# Side-chain replacements in a minibinder against a lactococcin 972 family bacteriocin

The target was a lactococcin 972 family bacteriocin from Spongiactinospora rosea.

Target sequence: MITMAAVLVGVQTGPASAATYPVQLWMDKGSYNVGEYPYYSVTGPPYTPIYWSSTRDGSSTGEEDAYYGHRTDAHGNWTSFGGVWTSSHVGTWSKIAKLNGITATAYFSVC

Starting binder sequence: MTQEELADELKKSDLSDSEKKEVLKAFATVVLTTMKLAGEPSPGEMSVFFKNIRKAHRELFGADSQ

Computed backbone of the complex, before any changes:
């Protein structure tokens, strides 16, 4: 609950911003240990490319509006999981999904 | 198709680990879509959804220890 609160508040403030509520990003946890895998989902407009950005400890990771061919399905959904977290990934992260210029941000830590 | 049936078929296949991962991701997307047909999922429903994905990933690859 507590670790999800940071992620939920960051992403779930989307209901308070009703004009942008078509785009959401969910991380499965707000905090990860090295050796765990992240699982995450995007919801938004259908058939829409997803562009990714991320920061660690307040600095860009080099992921800046990156496109990997990820696209929401006919119902606006996309779900995936990443590679295992290693010691080189330790830190406080933000991950941003952008669909048609509308963004959703999730925050999490890797310890 | 059930999560168990998918895992069984993937285990029997000669697909690479990368290809099996892509199939699992696609299946997870279909499950999320089914959930969304009933309305916006709550945080609790999303937690169960992710728990199930983690379980499937562990059963196929043995990588997720909890």
């Amino acid at each position: 609950m507590i670790t999800m609160a940071a992620v939920l508040v960051g992403v779930q403030t989307g209901p308070a911003s009703a004009a942008t509520y078509p785009v959401q990003l969910w991380m499965d946890k707000g905090s990860y240990n090295v050796g765990e895998y992240p699982y995450y989902s995007v919801t938004g407009p259908p058939y829409t490319p997803i562009y990714w950005s991320s920061t660690r400890d307040g600095s860009s990771t080099g992921e800046e509006d990156a496109y990997y061919g990820h696209r929401t399905d006919a119902h606006g959904n996309w779900t995936s999981f990443g590679g295992v977290w290693t010691s080189s990934h330790v830190g406080t992260w933000s991950k941003i999904a952008k669909l048609n210029g509308i963004t959703a941000t999730a925050y999490f830590s890797v310890c | 198709m059930t999560q168990e049936e998918l895992a069984d078929e993937l285990k029997k296949s000669d697909l690479s680990d990368s290809e099996k991962k892509e199939v699992l991701k696609a299946f997870a997307t279909v499950v999320l879509t089914t959930m969304k047909l009933a309305g916006e999922p709550s945080p609790g429903e999303m937690s169960v959804f992710f728990k199930n994905i983690r379980k499937a990933h562990r059963e196929l690859f043995g990588a997720d220890s909890q």

Binding was never measured; every structure and outcome described here was a computed prediction.

## Variant 1: T29Q and M46L

In the starting design, the first parent, Thr29 on helix 2 lay against the target's Asn77 and hydrogen-bonded to the backbone of its Thr79. Met46, on binder helix 3, touched target Trp26. With glutamine and leucine in their places, predicted affinity sank below the parent's.

No reliable bound arrangement emerged, and the pair was dropped. Glutamine may have been too long to keep threonine's hydrogen bond, but the two effects could not be separated.

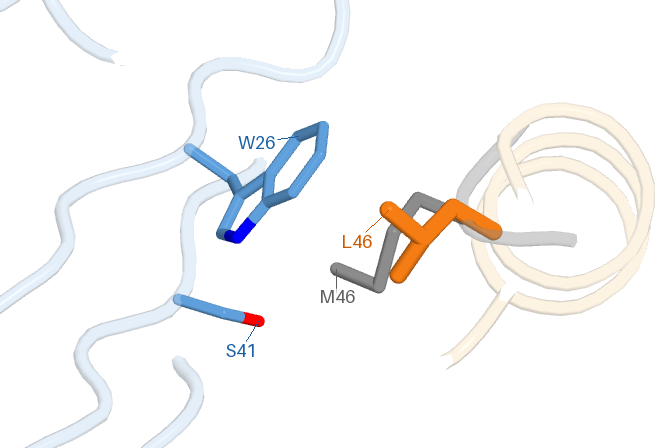
M46L overlaid on the parent's pose near target Trp26 and Ser41, with the old side chain gray, the new one orange and target residues blue. Only one of the repeated predictions is pictured each time, with dashes for its possible hydrogen bonds; the description keeps to bonds found in a majority of the models.

## Variant 2: T29L and D64Y

Leucine replaced the binder's hydrogen-bonding Thr29, and tyrosine replaced Asp64, a loop residue without lasting target contact. In the prediction, this binder underperformed the parent and was set aside.

Its placement on the target was uncertain. Leucine has no hydroxyl to offer the backbone of target Thr79, a plausible cost, although D64Y may also have contributed.

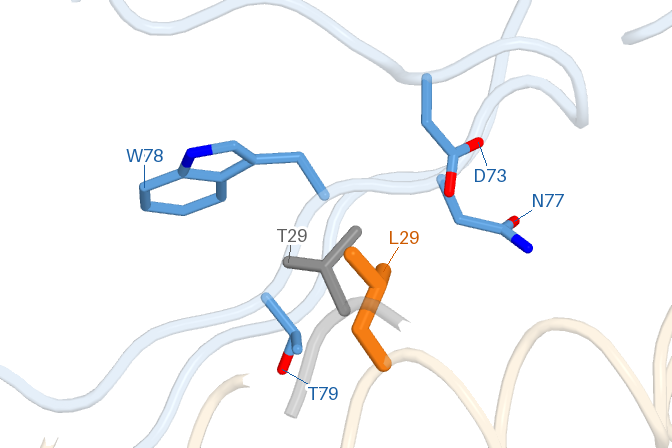
T29L with target Asp73, Asn77, Trp78 and Thr79.

## Variant 3: R54Y and D64S

Arg54, on binder helix 3, formed a salt bridge with the target's Asp28 and rested against its Tyr39. It became tyrosine, while the loop residue Asp64 became serine. Of the two designs, the better predicted binder was the parent, which was kept.

The variant's contacts could not be assigned with confidence. Tyrosine carries no positive charge, so losing the salt bridge was a likely, though not isolated, cause.

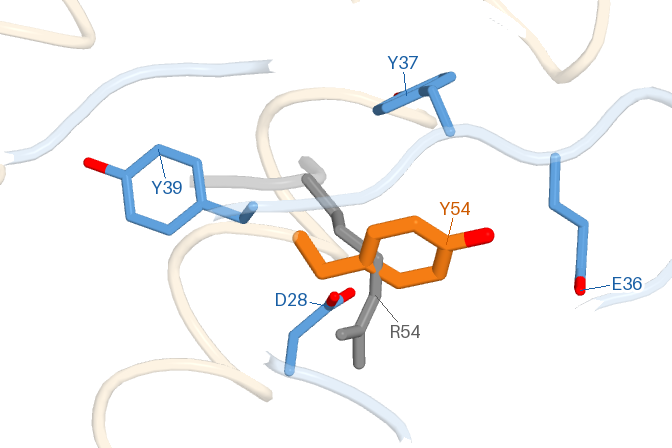
R54Y with target Asp28, Glu36, Tyr37 and Tyr39.

## Variant 4: A28L

The methyl group of Ala28, on binder helix 2, sat against target Thr79. Following its replacement by leucine, the target was expected to be bound less well than by the parent, so alanine stayed.

No dependable complex was obtained. The helix probably approached the target strand too closely here to accommodate a larger side chain.

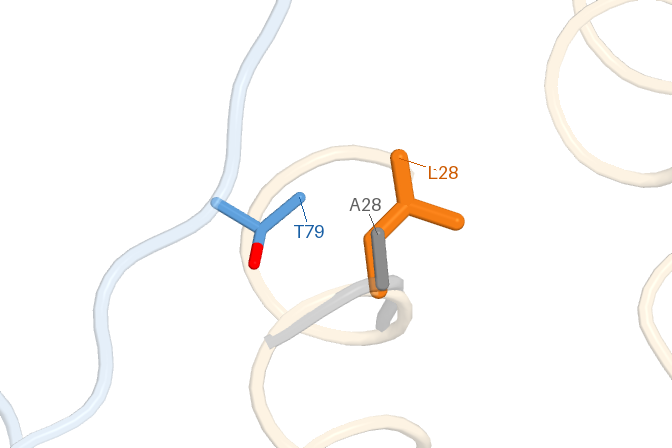
A28L beside target Thr79.

## Variant 5: F50I

Isoleucine replaced Phe50 on binder helix 3, whose ring lay among the target's Trp26, Met27, Asp28, Tyr39, Tyr40 and Ser41. The variant was predicted to bind less strongly and was discarded.

It found no well-defined position on the target. Isoleucine is also hydrophobic, which suggested that this broad patch needed the reach and flat face of the ring as well.

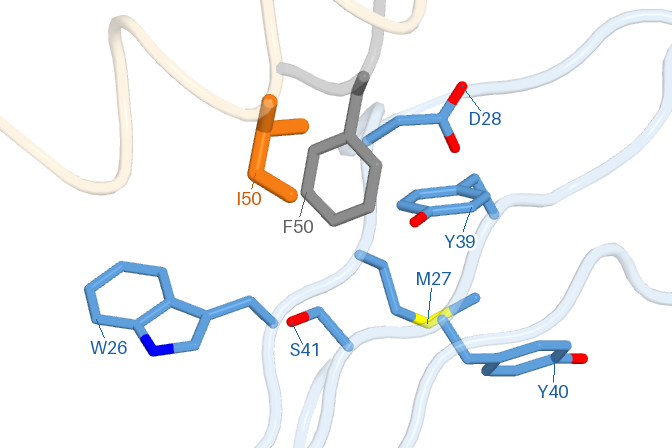
F50I among target Trp26, Met27, Asp28, Tyr39, Tyr40 and Ser41.

## Variant 6: A28K and F49Y

The binder's Ala28 and Phe49 touched target Thr79 from helices 2 and 3, respectively. Replacing them with lysine and tyrosine seemed to leave computed affinity lower, and neither was retained.

The binding geometry was unresolved. Crowding at position 28 would agree with the A28L result, but the added hydroxyl at position 49 could have carried its own cost.

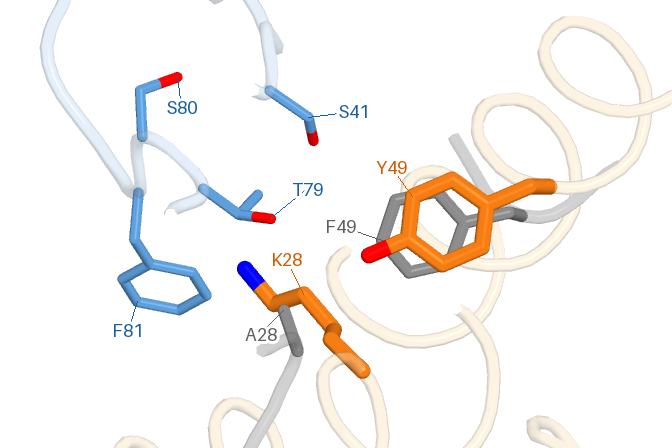
A28K and F49Y with target Ser41, Thr79, Ser80 and Phe81.

## Variant 7: K36R

Lys36, on binder helix 2, only grazed the target's Thr43 and Asn77. With arginine there, predicted affinity rose above the parent's.

Arg36 settled against Thr43 and hydrogen-bonded to Asn77. Because both side chains are positive, the gain probably came from arginine's longer reach and its broad, hydrogen-donating guanidinium group. This variant became the parent.

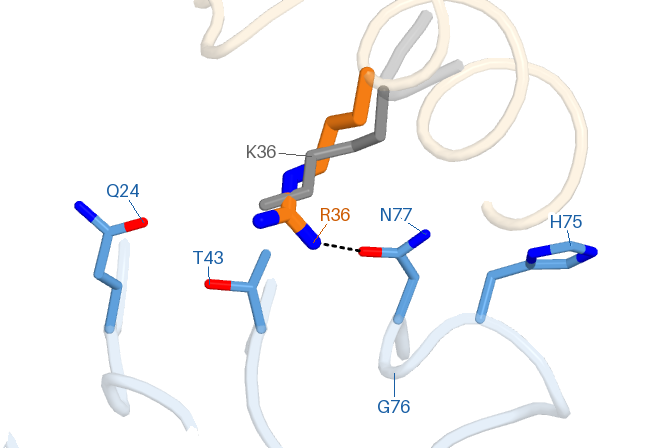
K36R with target Gln24, Thr43, His75, Gly76 and Asn77.

## Variant 8: K21I and P41V

Isoleucine replaced Lys21, which leaned on target Phe81 from binder helix 2, and valine replaced Pro41, a loop residue brushing target Trp26. The modelled binder performed about like the parent and was not adopted.

Both new residues kept the old contacts, suggesting that Phe81 mainly needed a hydrocarbon surface, which lysine's stem also supplies. Elsewhere, binder Lys25 gained a hydrogen bond to target Ser80, binder Arg36 gained one to the backbone of target His75, and binder Ile53 reached Phe81. These additions brought no evident benefit.

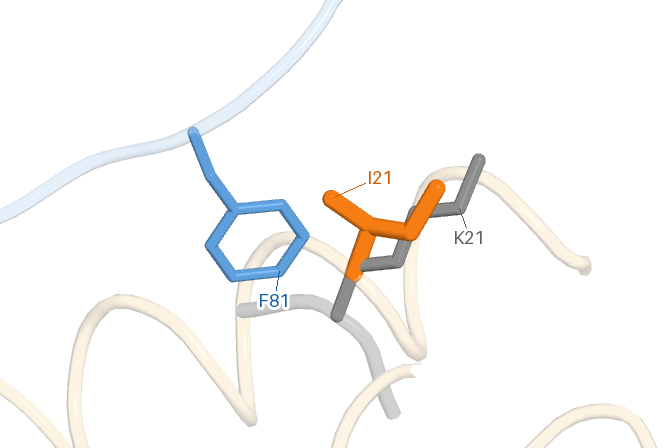
K21I beside target Phe81.

## Variant 9: E40T and R54M

The binder's loop residue Glu40, then hydrogen-bonded to target Gln24, became threonine. Its Arg54, the partner of target Asp28 and Tyr39, became methionine. Between parent and variant, the better predicted binder was by far the parent, which remained in place.

The variant could not be placed reliably. Methionine keeps much of arginine's length without its charge, again pointing to the salt bridge, though E40T may have shared the blame.

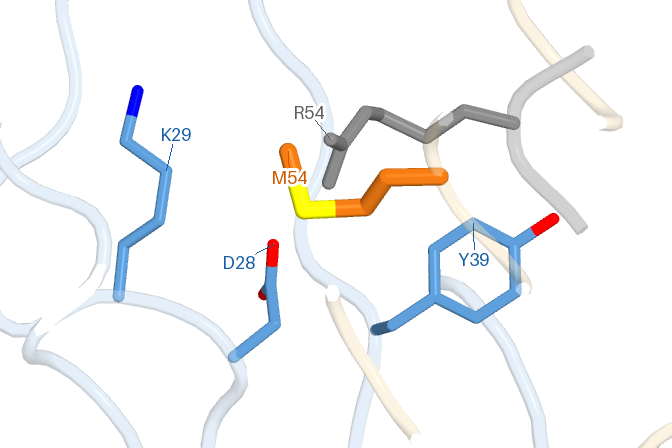
R54M with target Asp28, Lys29 and Tyr39.

## Variant 10: Q3F and S47D

Neither Gln3 on binder helix 1 nor Ser47 on helix 3 touched the target consistently. After their replacement by phenylalanine and aspartate, the target was expected to be bound better than by the parent.

The new residues made no lasting contact either, so the contacts did not explain the gain. Both passed into the new parent.

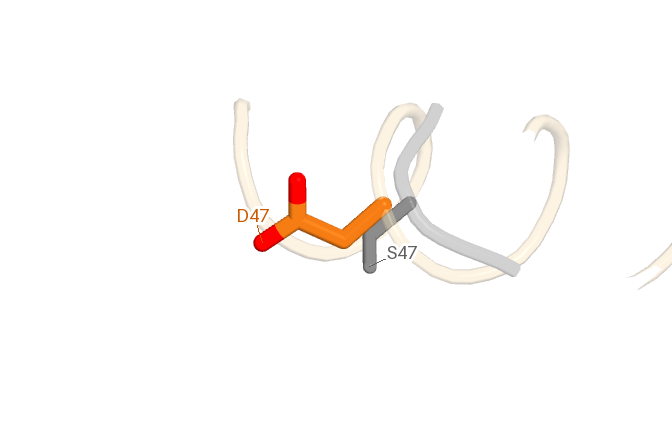
S47D, with no target residue near enough to be drawn.

## Variant 11: E40Q

In this parent, the loop residue Glu40 only skimmed target Gln24. The glutamine variant was predicted to bind about as strongly.

Gln40 formed a hydrogen bond with Gln24, but such a bond at the rim may merely have replaced one with water. The parent kept its glutamate.

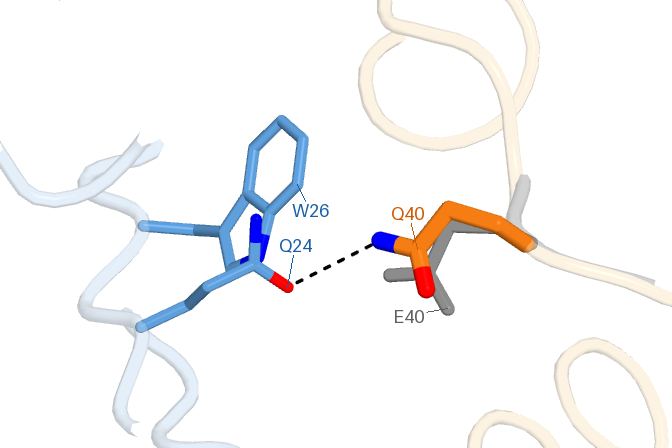
E40Q with target Gln24 and Trp26.

## Variant 12: A28G and R54L

Glycine removed the binder's Ala28 methyl group from beside target Thr79, and leucine replaced its salt-bridging Arg54. Together they appeared to leave computed affinity far lower, and both were rejected.

Leu54 still lay against the target's Asp28 and Tyr39, but without charge pairing. Gly28 scarcely reached Thr79, and binder Leu24 lost target Phe81, although binder Arg36 gained a hydrogen bond to the backbone of target His75. The missing salt bridge, looser packing and glycine's tendency to destabilize helices could all have mattered.

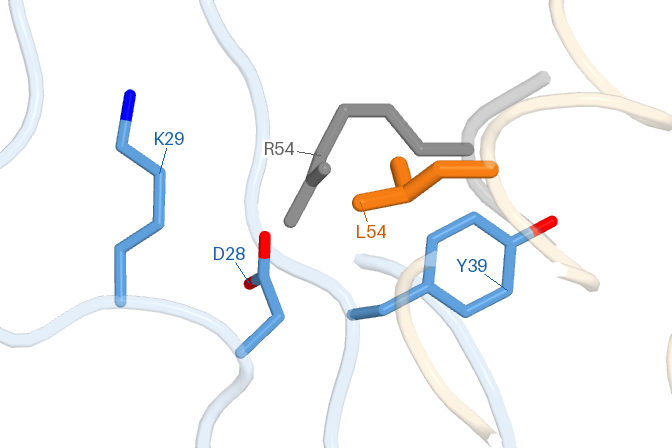
R54L with target Asp28, Lys29 and Tyr39.

## Variant 13: V31N

Val31, on binder helix 2, had no regular partner on the target. The asparagine variant's predicted affinity climbed above the parent's.

Asn31 had no such partner either. Binder Phe50 regained contact with target Ser41, while binder Asp64 lost a contact it had acquired with target Tyr37. These shifts offered no clear explanation. The variant became the parent.

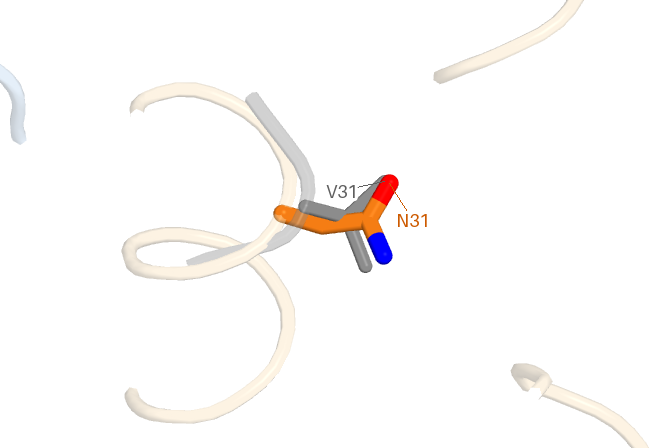
V31N, with no target residue close enough to show.

## Variant 14: P41V and M46L

The binder's Pro41 lightly touched target Trp26, and its Met46 rested against the same residue. With valine and leucine in their places, the binder greatly underperformed the parent in the prediction and was dropped.

Leu46 still met Trp26, Val41 had no persistent contact, and binder Leu37 newly touched target His75. Since P41V had been tolerated alongside K21I, suspicion fell on the shorter, branched leucine, but the contacts did not account for so large a loss.

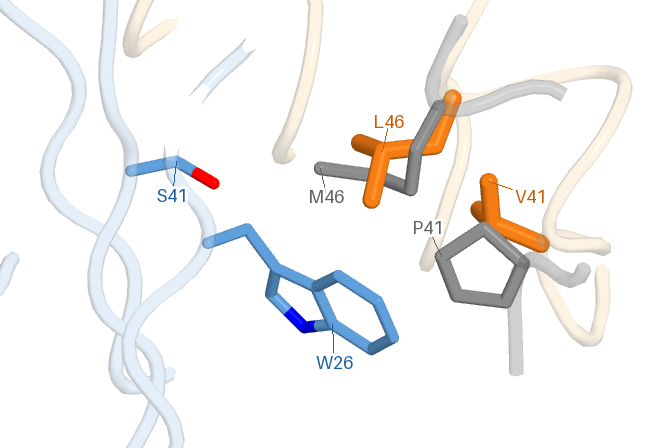
M46L and P41V with target Trp26 and Ser41.

## Variant 15: T29W

Tryptophan replaced binder Thr29, which by now touched the target's Asp73 and Asn77 while hydrogen-bonding to the Thr79 backbone. Of the two designs, the parent was much the better predicted binder and was retained.

No trustworthy complex emerged. A bulky indole probably could neither fit this close-set polar site nor reproduce the hydrogen bond, consistent with the losses in variants carrying glutamine or leucine here.

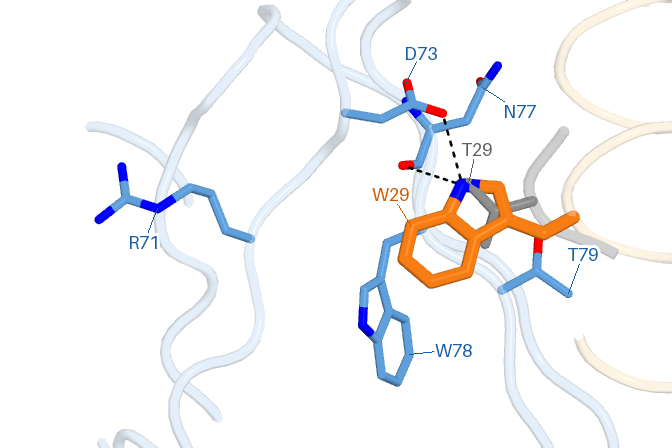
T29W with target Arg71, Asp73, Asn77, Trp78 and Thr79.

## Variant 16: R36N and F50Y

Binder Arg36, which engaged the target's Thr43 and Asn77, became asparagine. Binder Phe50, seated in the patch around target Trp26 and Tyr39, became tyrosine. Following these replacements, the target was expected to be bound far less well, and the parent stood.

The variant's position was too uncertain for contacts to be read. Asparagine may have fallen short of arginine's partners, and tyrosine may have buried an unpaired hydroxyl; neither was tested alone.

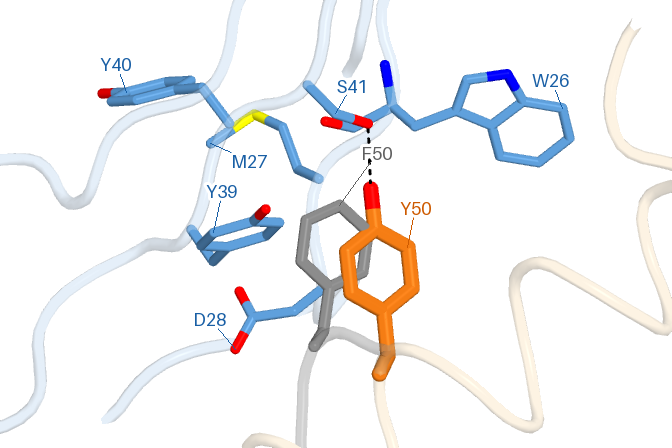
F50Y among target Trp26, Met27, Asp28, Tyr39, Tyr40 and Ser41.

## Variant 17: V30R and M46W

Arginine replaced Val30, which made no sustained target contact from binder helix 2, and tryptophan replaced Met46, the neighbor of target Trp26. The variant was predicted to bind more strongly, and both replacements were kept.

Trp46 lay against the target's Trp26 and Ser41, while binder Phe50 gave up Ser41. Arg30 found no steady partner. The larger aromatic surface at position 46 was a plausible source of the gain, although an indirect effect of V30R could not be excluded.

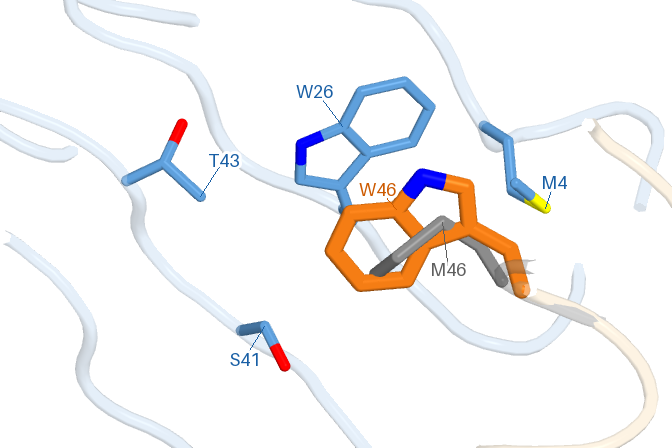
M46W with target Met4, Trp26, Ser41 and Thr43.

## The design with Q3F, V30R, V31N, K36R, M46W and S47D

Variant 17 was the best design overall. It was predicted to bind far better than the starting design, and its interface was modelled with confidence.

Final binder sequence: MTFEELADELKKSDLSDSEKKEVLKAFATRNLTTMRLAGEPSPGEWDVFFKNIRKAHRELFGADSQ

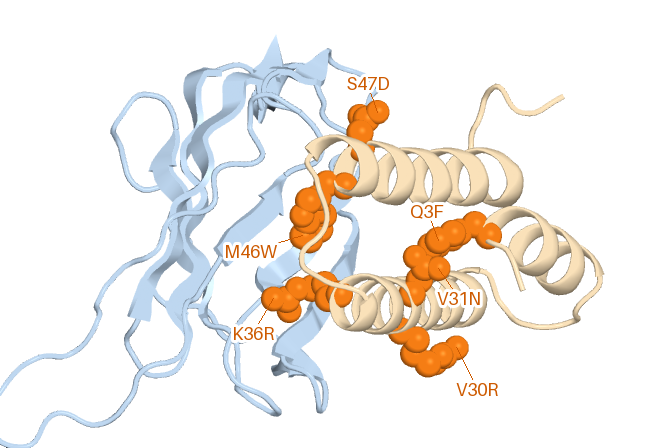
The whole final complex, with the target pale blue, the binder pale orange and side chains that differ from the start as orange spheres.

## What this target wanted from a binder

The predictions favored two helices laid against the target's strands. On binder helix 2, Lys21, Leu24 and Lys25 covered target Phe81, with isoleucine apparently tolerated at position 21. Small residues suited the approach to target Thr79: alanine at 28 and a hydrogen-bonding threonine at 29. Farther along, the binder's Leu32, Thr33 and Arg36 gathered around target Asn77, with Thr33 also bonding to target Asp73 and arginine preferred to lysine at 36.

On helix 3, the favored design placed the aromatic Trp46 and Phe50 against target Trp26, and Phe49 against target Thr79. The binder's Phe50, Ile53, Arg54 and His57 surrounded target Tyr39, and Arg54 supplied a positive charge for target Asp28.

The predictions argued most directly against bulk at positions 28 and 29 and against trading the Phe50 ring for isoleucine. Every variant that lost Arg54 or carried Leu46 also fared worse, though always with a second replacement. Extra hydrogen bonds did not reliably raise predicted affinity, whereas some replacements without steady target contact did.